The target is small ribosomal subunit protein uS8.

Target sequence: MPVTDPIADMFTRIRNATRVHAPAVEMPASKQKVAIAELLRNEGFITSFETKDLGTPDQKMRIVLRYGSKGEQVIQGIKRASRPGLRVYRSAKKVPRIYGGLGIAIVSTSRGLMTDRQARTSQTGGEVMGYVW

Starting antibody Fv, with heavy (HC) and light (LC) chains each numbered sequentially: VH: EVQLVQSGAEVKKPGSSVKVSCKASGGIFRYYDISWVRQAPGQGLEWMGGIDPEDGTTNYAQKFQGRVTITADESTSTAYMELSSLRSEDTAVYYCARGLALDPLSIMSWGQGTLVTVSS VL: NFMLTQPHSVSESPGKTVTISCTRSSGNIRREGVYWYQQRPGSAPTTVIYRDTFRPSGVPDRFSGSIDSSSNSASLTISGLKTEDEADYYCQSSEIDIPYIVFGGGTKLTVL

All structures and binding outcomes here are computational predictions, and none comes from an assay.

## Design 1

What happens on changing HC leucine 100 to arginine, HC leucine 102 to tyrosine, LC arginine 31 to glycine and LC glutamate 32 to asparagine?

Predicted binding is reduced, so the starting antibody remains the current lead. The two CDR-H3 leucines originally rest against target Lys31, Gln32, Ala35 and Glu38, while the LC Arg31 backbone hydrogen-bonds to target Arg111. Larger, polar replacements for the leucines may fit poorly, but the variant cannot be placed reliably and no single change can be blamed.

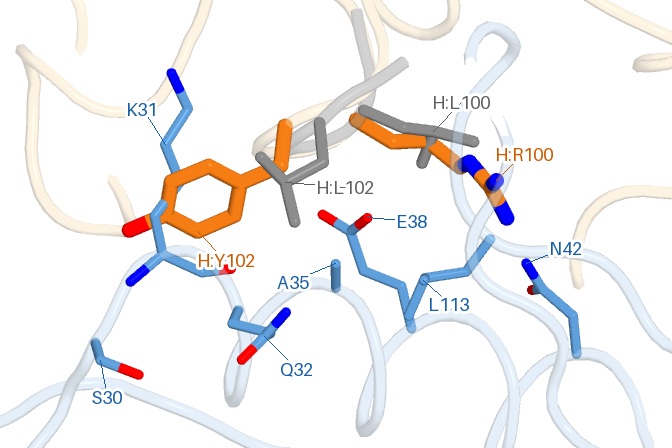
HC leucine 102 to tyrosine and leucine 100 to arginine, overlaid on the earlier complex, with old side chains gray, new ones orange and target residues, including Lys31, Ala35 and Glu38, blue. Dashes in these pictures mark polar contacts in a single prediction; only those that persist from model to model count as bonds in the text.

## Design 2

How does changing LC tyrosine 50 to serine affect binding?

Predicted affinity falls. This framework tyrosine both lies against target Asn42 and hydrogen-bonds to it. Serine keeps a hydroxyl but is probably too short to do either job, though no dependable structure confirms this.

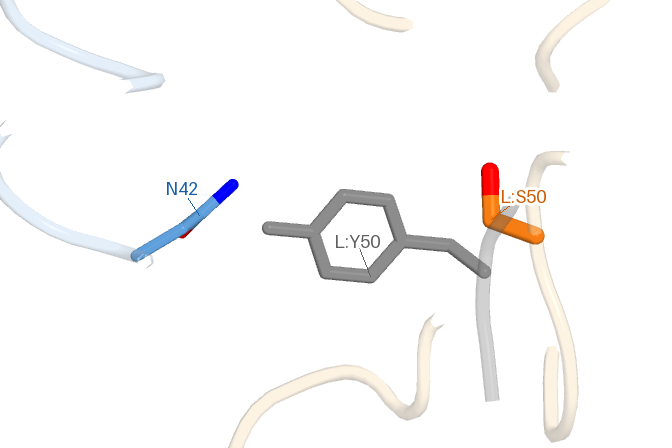
LC tyrosine 50 to serine, beside target Asn42.

## Design 3

What follows from changing HC tyrosine 31 to aspartate?

The predicted effect is negative. In CDR-H1, the tyrosine covers target Ser30, Lys31 and Val34, where a helix begins. Aspartate's contacts are uncertain, but any attraction to the lysine apparently fails to replace the broad aromatic surface.

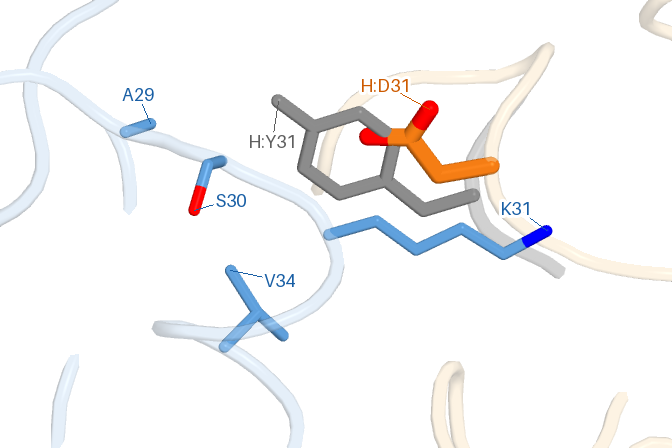
HC tyrosine 31 to aspartate, overlaid near target Ser30, Lys31 and Val34.

## Design 4

What about combining HC isoleucine 28 to threonine, HC tyrosine 31 to aspartate, HC alanine 101 to phenylalanine and LC arginine 30 to asparagine?

Predicted affinity decreases. In the current lead, HC Ile28 meets target Thr51 and Gln59, HC Ala101 sits against target Val34 and Ala35, and LC Arg30 lies along target Thr121 to Gln123. The variant has no trustworthy placement. The aspartate is unfavorable alone, and the other changes cannot be judged separately.

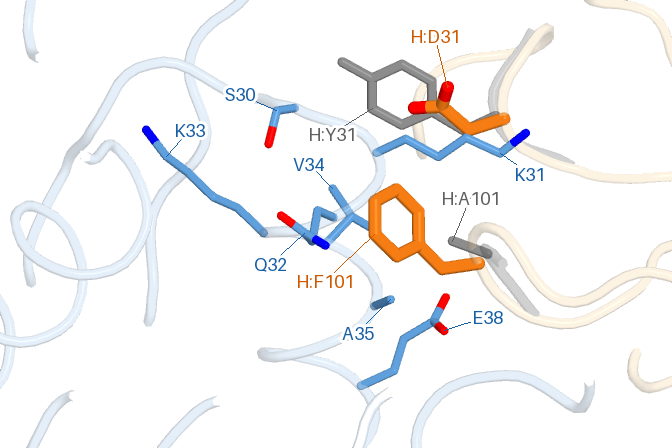
HC tyrosine 31 to aspartate and alanine 101 to phenylalanine, overlaid near target Lys31, Val34 and Ala35.

## Design 5

How does the antibody fare with HC leucine 100 to tyrosine, HC proline 104 to alanine, LC glycine 33 to serine and LC phenylalanine 54 to tryptophan?

Its predicted binding is reduced. Beforehand, HC Leu100 contacts target Glu38 and LC Phe54 contacts target Gln118, while the proline and glycine only graze target Arg111. Bulkier rings or altered loop shapes could be responsible, but the new arrangement is unresolved.

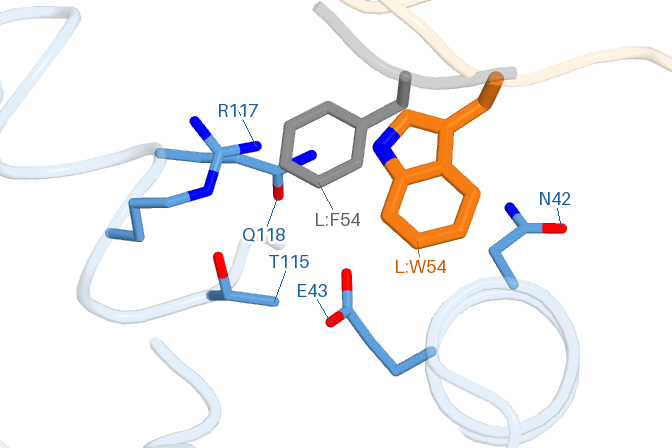
LC phenylalanine 54 to tryptophan, near target Asn42, Arg117 and Gln118.

## Design 6

What results from HC isoleucine 28 to tyrosine, HC tyrosine 31 to glutamine, HC alanine 101 to aspartate and LC phenylalanine 54 to lysine?

Predicted affinity falls. All four original residues provide packing, against target residues including Thr51, Val34, Ala35 and Gln118. Aspartate would also bring a negative charge near target Glu38. Without a reliable complex, both repulsion and lost packing remain conjectures.

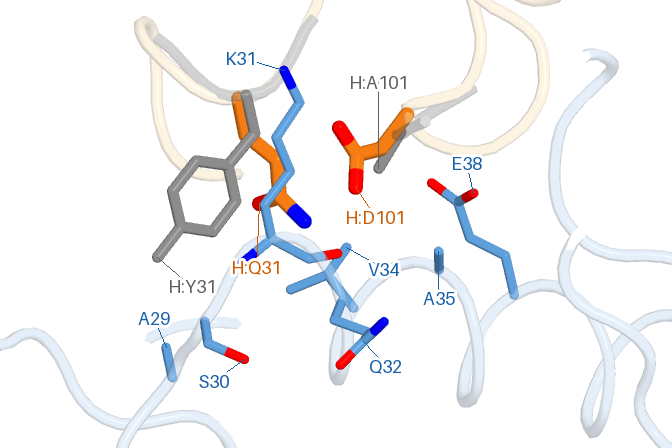
HC tyrosine 31 to glutamine and alanine 101 to aspartate, overlaid near target Lys31, Val34 and Glu38.

## Design 7

What does HC alanine 101 to tyrosine do alone?

It reduces predicted binding. Alanine's methyl group nestles against target Val34 and Ala35, while its backbone hydrogen-bonds to target Glu38. Tyrosine yields no convincing placement, plausibly because a large ring prevents this close approach to the helix.

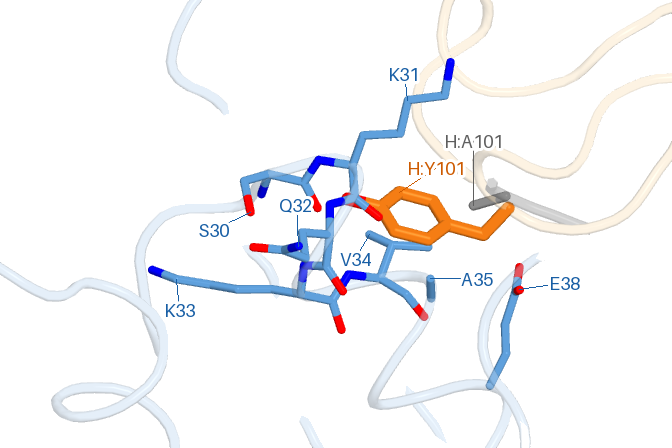
HC alanine 101 to tyrosine, overlaid near target Val34, Ala35 and Glu38.

## Design 8

What is the effect of HC leucine 102 to valine?

Predicted affinity rises, and this design becomes the current lead. Leucine touches target Lys31, Gln32 and Ala35, whereas valine settles among target Ala35, Glu38, Leu39 and Leu113. Its backbone hydrogen-bonds to target Glu38 and to the backbone of target Leu113.

Elsewhere, HC Tyr32 gains a hydrogen bond to target Glu38, LC Arg51 gains one to the target Leu113 backbone, and LC Asp52 forms a salt bridge with target Arg111. The shorter, branched side chain seems to let CDR-H3 seat itself on a largely hydrophobic patch.

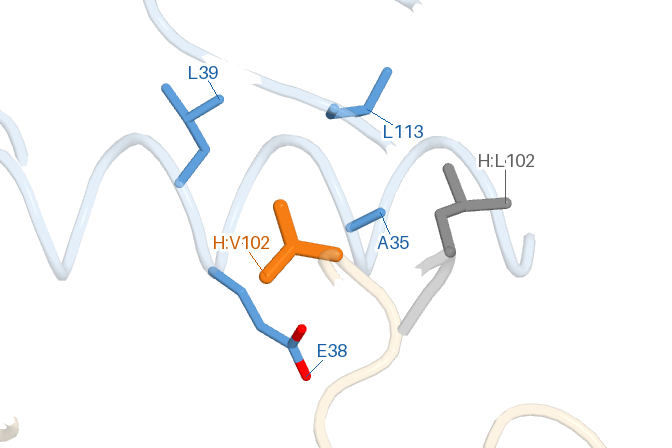
HC leucine 102 to valine, with the earlier binder overlaid on the new complex, among target Ala35, Glu38, Leu39 and Leu113.

## Design 9

With the valine retained, what comes of LC aspartate 52 to serine?

Predicted binding is reduced, so the aspartate stays. From CDR-L2 it forms a salt bridge with target Arg111 and a hydrogen bond with target Ser122, whereas serine makes no lasting contact. Target Arg111 gains bonds to LC Glu32 and LC Ser94 and loses one to the LC Arg30 backbone, an exchange that apparently does not compensate.

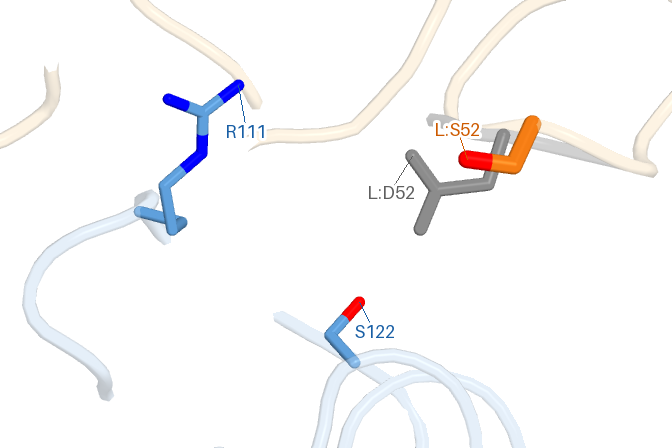
LC aspartate 52 to serine, beside target Arg111 and Ser122.

## Design 10

How does binding respond to LC glutamate 32 to alanine?

Predicted affinity increases greatly, making this the current lead. Both side chains only brush target Arg111. Nearby in CDR-L1, LC Asn28 gains a hydrogen bond to target Gln123 and LC Arg31 comes to rest against that residue. LC Arg30 loses its hydrogen bonds to target Arg111 and Thr121 and its contact with target Ser122. The loop may sit more comfortably without the glutamate, but the contacts do not explain so large a gain.

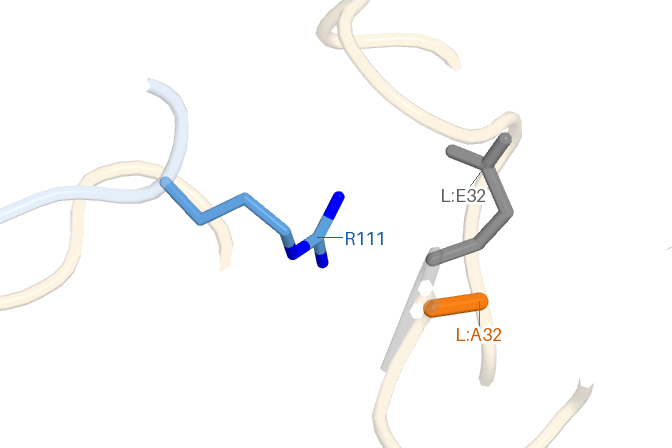
LC glutamate 32 to alanine, beside target Arg111.

## Design 11

Keeping that alanine, what happens with LC arginine 30 to isoleucine?

Predicted binding is essentially unchanged, and the change is not kept. Arginine lies against target Thr121 and Gln123. Isoleucine instead meets target Ser122 and Gln123, with a backbone hydrogen bond to target Arg111. The even trade suggests that positive charge is dispensable here.

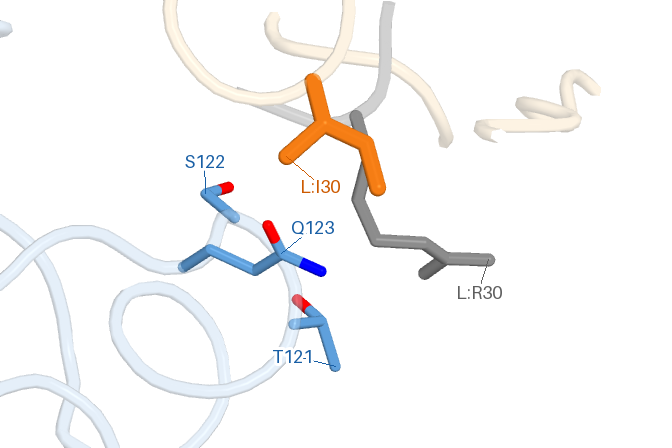
LC arginine 30 to isoleucine, alongside target Thr121, Ser122 and Gln123.

## Design 12

What follows from LC asparagine 28 to lysine?

The predicted effect is about neutral, and the current lead stands. Asparagine hydrogen-bonds to target Gln123, which lysine scarcely reaches. That bond seems to contribute little, perhaps because water can satisfy the same groups.

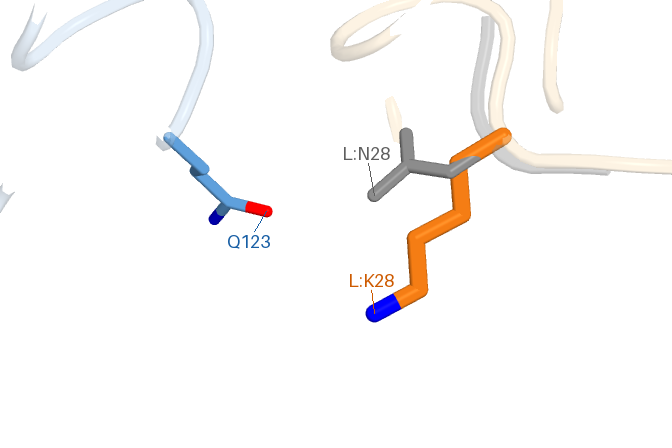
LC asparagine 28 to lysine, near target Gln123.

## Design 13

What is the combined effect of HC tyrosine 31 to tryptophan, HC glutamate 54 to serine, LC arginine 31 to glutamate and LC glutamate 95 to arginine?

Predicted affinity falls sharply. In the current lead, HC Tyr31 covers target Lys31 and hydrogen-bonds to the target Ser30 backbone, while HC Glu54 forms a salt bridge with that lysine. LC Arg31 touches target Gln123, and LC Glu95 has no consistent target partner. Disturbing the lysine's surroundings is a plausible cause, but no credible complex emerges and the two charge reversals may also matter.

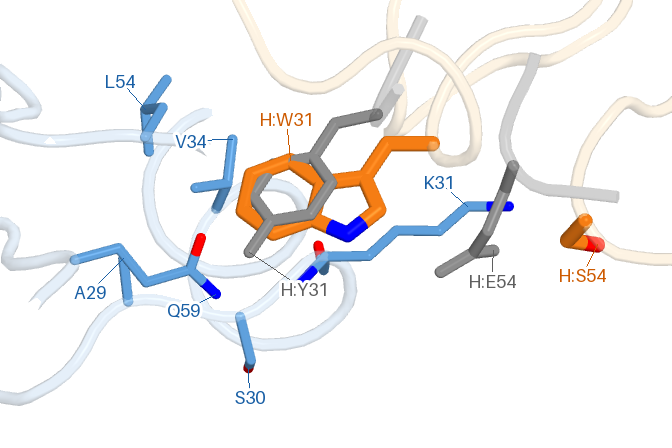
HC tyrosine 31 to tryptophan and glutamate 54 to serine, around target Ser30, Lys31 and Val34.

## Design 14

What about HC leucine 100 to lysine with LC arginine 30 to glutamine, LC arginine 51 to asparagine and LC isoleucine 96 to glutamine?

Predicted binding is greatly reduced. LC Arg51 hydrogen-bonds to target Gln118 and to the backbones of target Arg111 and Leu113, a span that asparagine probably cannot cover. The other three residues supply packing or glancing contact. The variant's position is uncertain, and the arginine's share of the loss is not isolated.

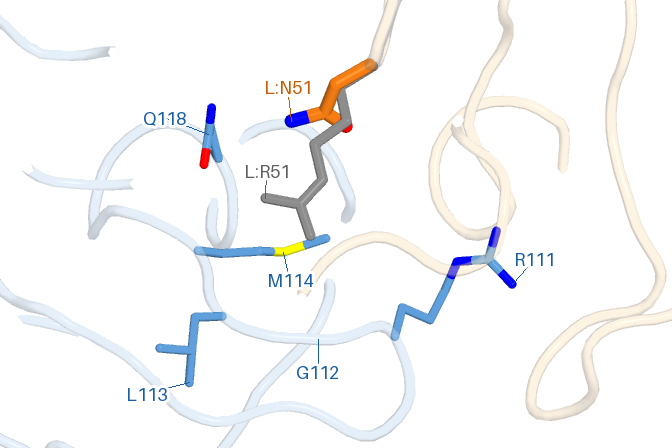
LC arginine 51 to asparagine, overlaid near target Arg111, Leu113 and Gln118.

## Design 15

How does HC alanine 101 to proline fare?

The predicted effect is strongly negative. Alanine touches target Ala35 and hydrogen-bonds through its backbone to target Glu38. Proline lacks the amide hydrogen for such a bond and restricts the loop's shape. Either could explain the loss, though its own contacts cannot be established.

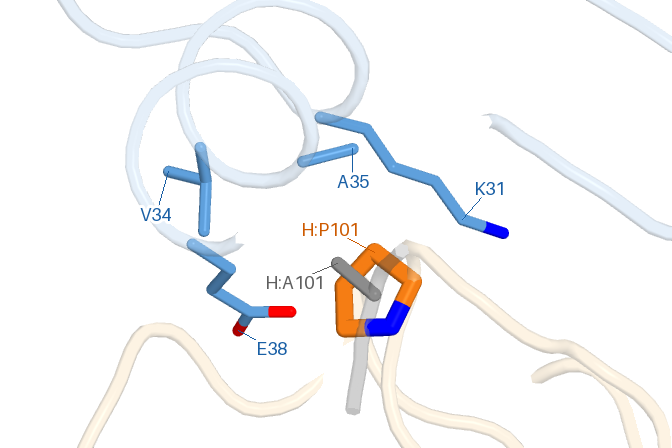
HC alanine 101 to proline, near target Val34, Ala35 and Glu38.

## Design 16

What results from HC leucine 100 to lysine, HC valine 102 to glycine, HC leucine 105 to threonine and LC phenylalanine 54 to glutamate?

Predicted affinity decreases steeply. Glycine gives up valine's packing and its backbone bonds to target Glu38 and Leu113, and lysine only skims target Glu38 and Asn42. HC position 105 stays out of steady contact, while LC Glu54 trades packing for a hydrogen bond with target Gln118.

Despite some new contacts from HC Tyr31 and LC Arg30, hydrogen bonds are lost at HC Ala101, LC Tyr50 and LC Arg51. Removing the valine is a likely contributor, though it is not tested alone.

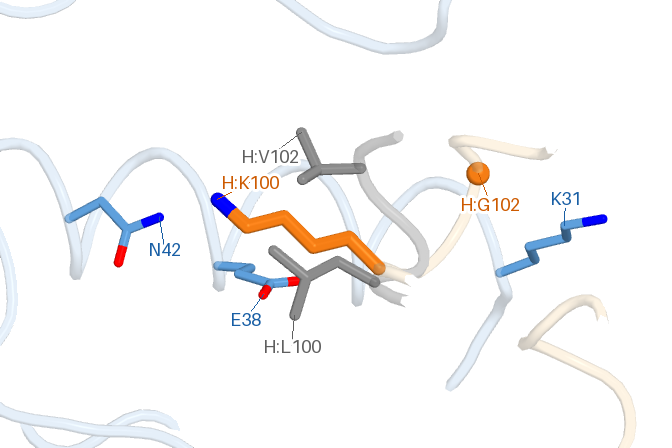
HC valine 102 to glycine and leucine 100 to lysine, with the earlier binder overlaid on the new complex, near target Lys31, Glu38 and Asn42.

## Design 17

What happens with HC aspartate 33 to proline, HC leucine 100 to alanine, HC leucine 105 to phenylalanine and LC arginine 30 to isoleucine?

Predicted binding is improved, and all four changes enter the current lead. HC Phe105 lies against target Arg111, where leucine makes no stable contact. That arginine also gains packing from HC Pro104 and a hydrogen bond from the LC Ile96 backbone. LC Ile30 meets target Ser122 in place of Thr121 and keeps target Gln123.

HC Ala100 retains little of leucine's contact with target Glu38, and HC Tyr32 loses its bond there. Neither residue at HC position 33 engages the target steadily. An aromatic ring suits arginine's flat, charged group and may outweigh the losses, but the credit belongs to the set.

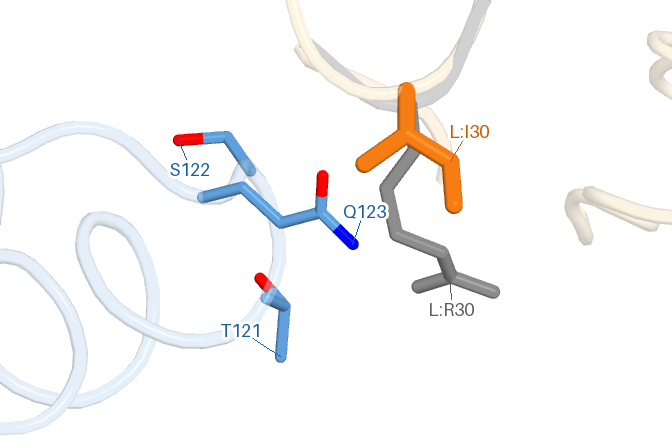
LC arginine 30 to isoleucine, beside target Thr121, Ser122 and Gln123.

## What the predictions favor

Design 17 is the best overall, with predicted binding greatly improved over the start. It carries HC Pro33, Ala100, Val102 and Phe105, together with LC Ile30 and Ala32.

Final sequence: VH: EVQLVQSGAEVKKPGSSVKVSCKASGGIFRYYPISWVRQAPGQGLEWMGGIDPEDGTTNYAQKFQGRVTITADESTSTAYMELSSLRSEDTAVYYCARGAAVDPFSIMSWGQGTLVTVSS VL: NFMLTQPHSVSESPGKTVTISCTRSSGNIIRAGVYWYQQRPGSAPTTVIYRDTFRPSGVPDRFSGSIDSSSNSASLTISGLKTEDEADYYCQSSEIDIPYIVFGGGTKLTVL

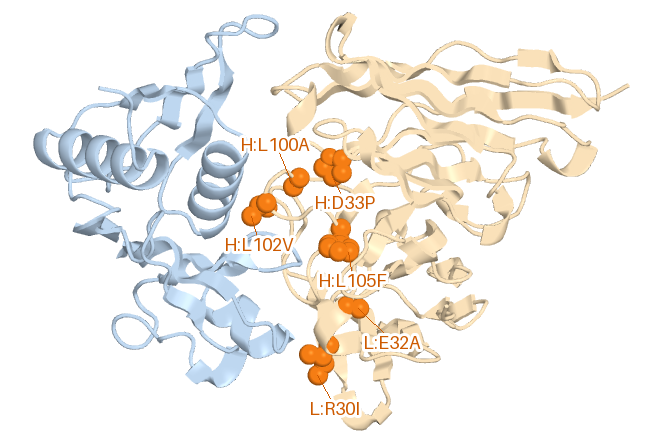
The final complex, with the target pale blue, the binder pale orange and side chains that differ from the start as orange spheres.

Along the target helix bearing Ala35 and Glu38, the predictions favor compact CDR-H3 residues with backbones free to hydrogen-bond: alanine at HC 101 and valine at HC 102. Target Lys31 is best served by aromatic HC Tyr31 and acidic HC Asp52 and Glu54, and target Asn42 by the reach of LC Tyr50.

Around target Arg111, the favored arrangement combines packing from HC Pro104 and Phe105, hydrogen bonds from CDR-L1 and CDR-L3, and the long LC Arg51 bonding to the target backbone. Alanine is much preferred to glutamate at LC 32, while LC 28 and LC 30 tolerate the single changes tried.

The predictions argue against bulk or proline at HC 101, aspartate at HC 31, and serine at LC 50 or LC 52. Less certainly, since the evidence comes from combined changes, they also disfavor glycine at HC 102 and removing the charge of HC Glu54 or LC Arg51.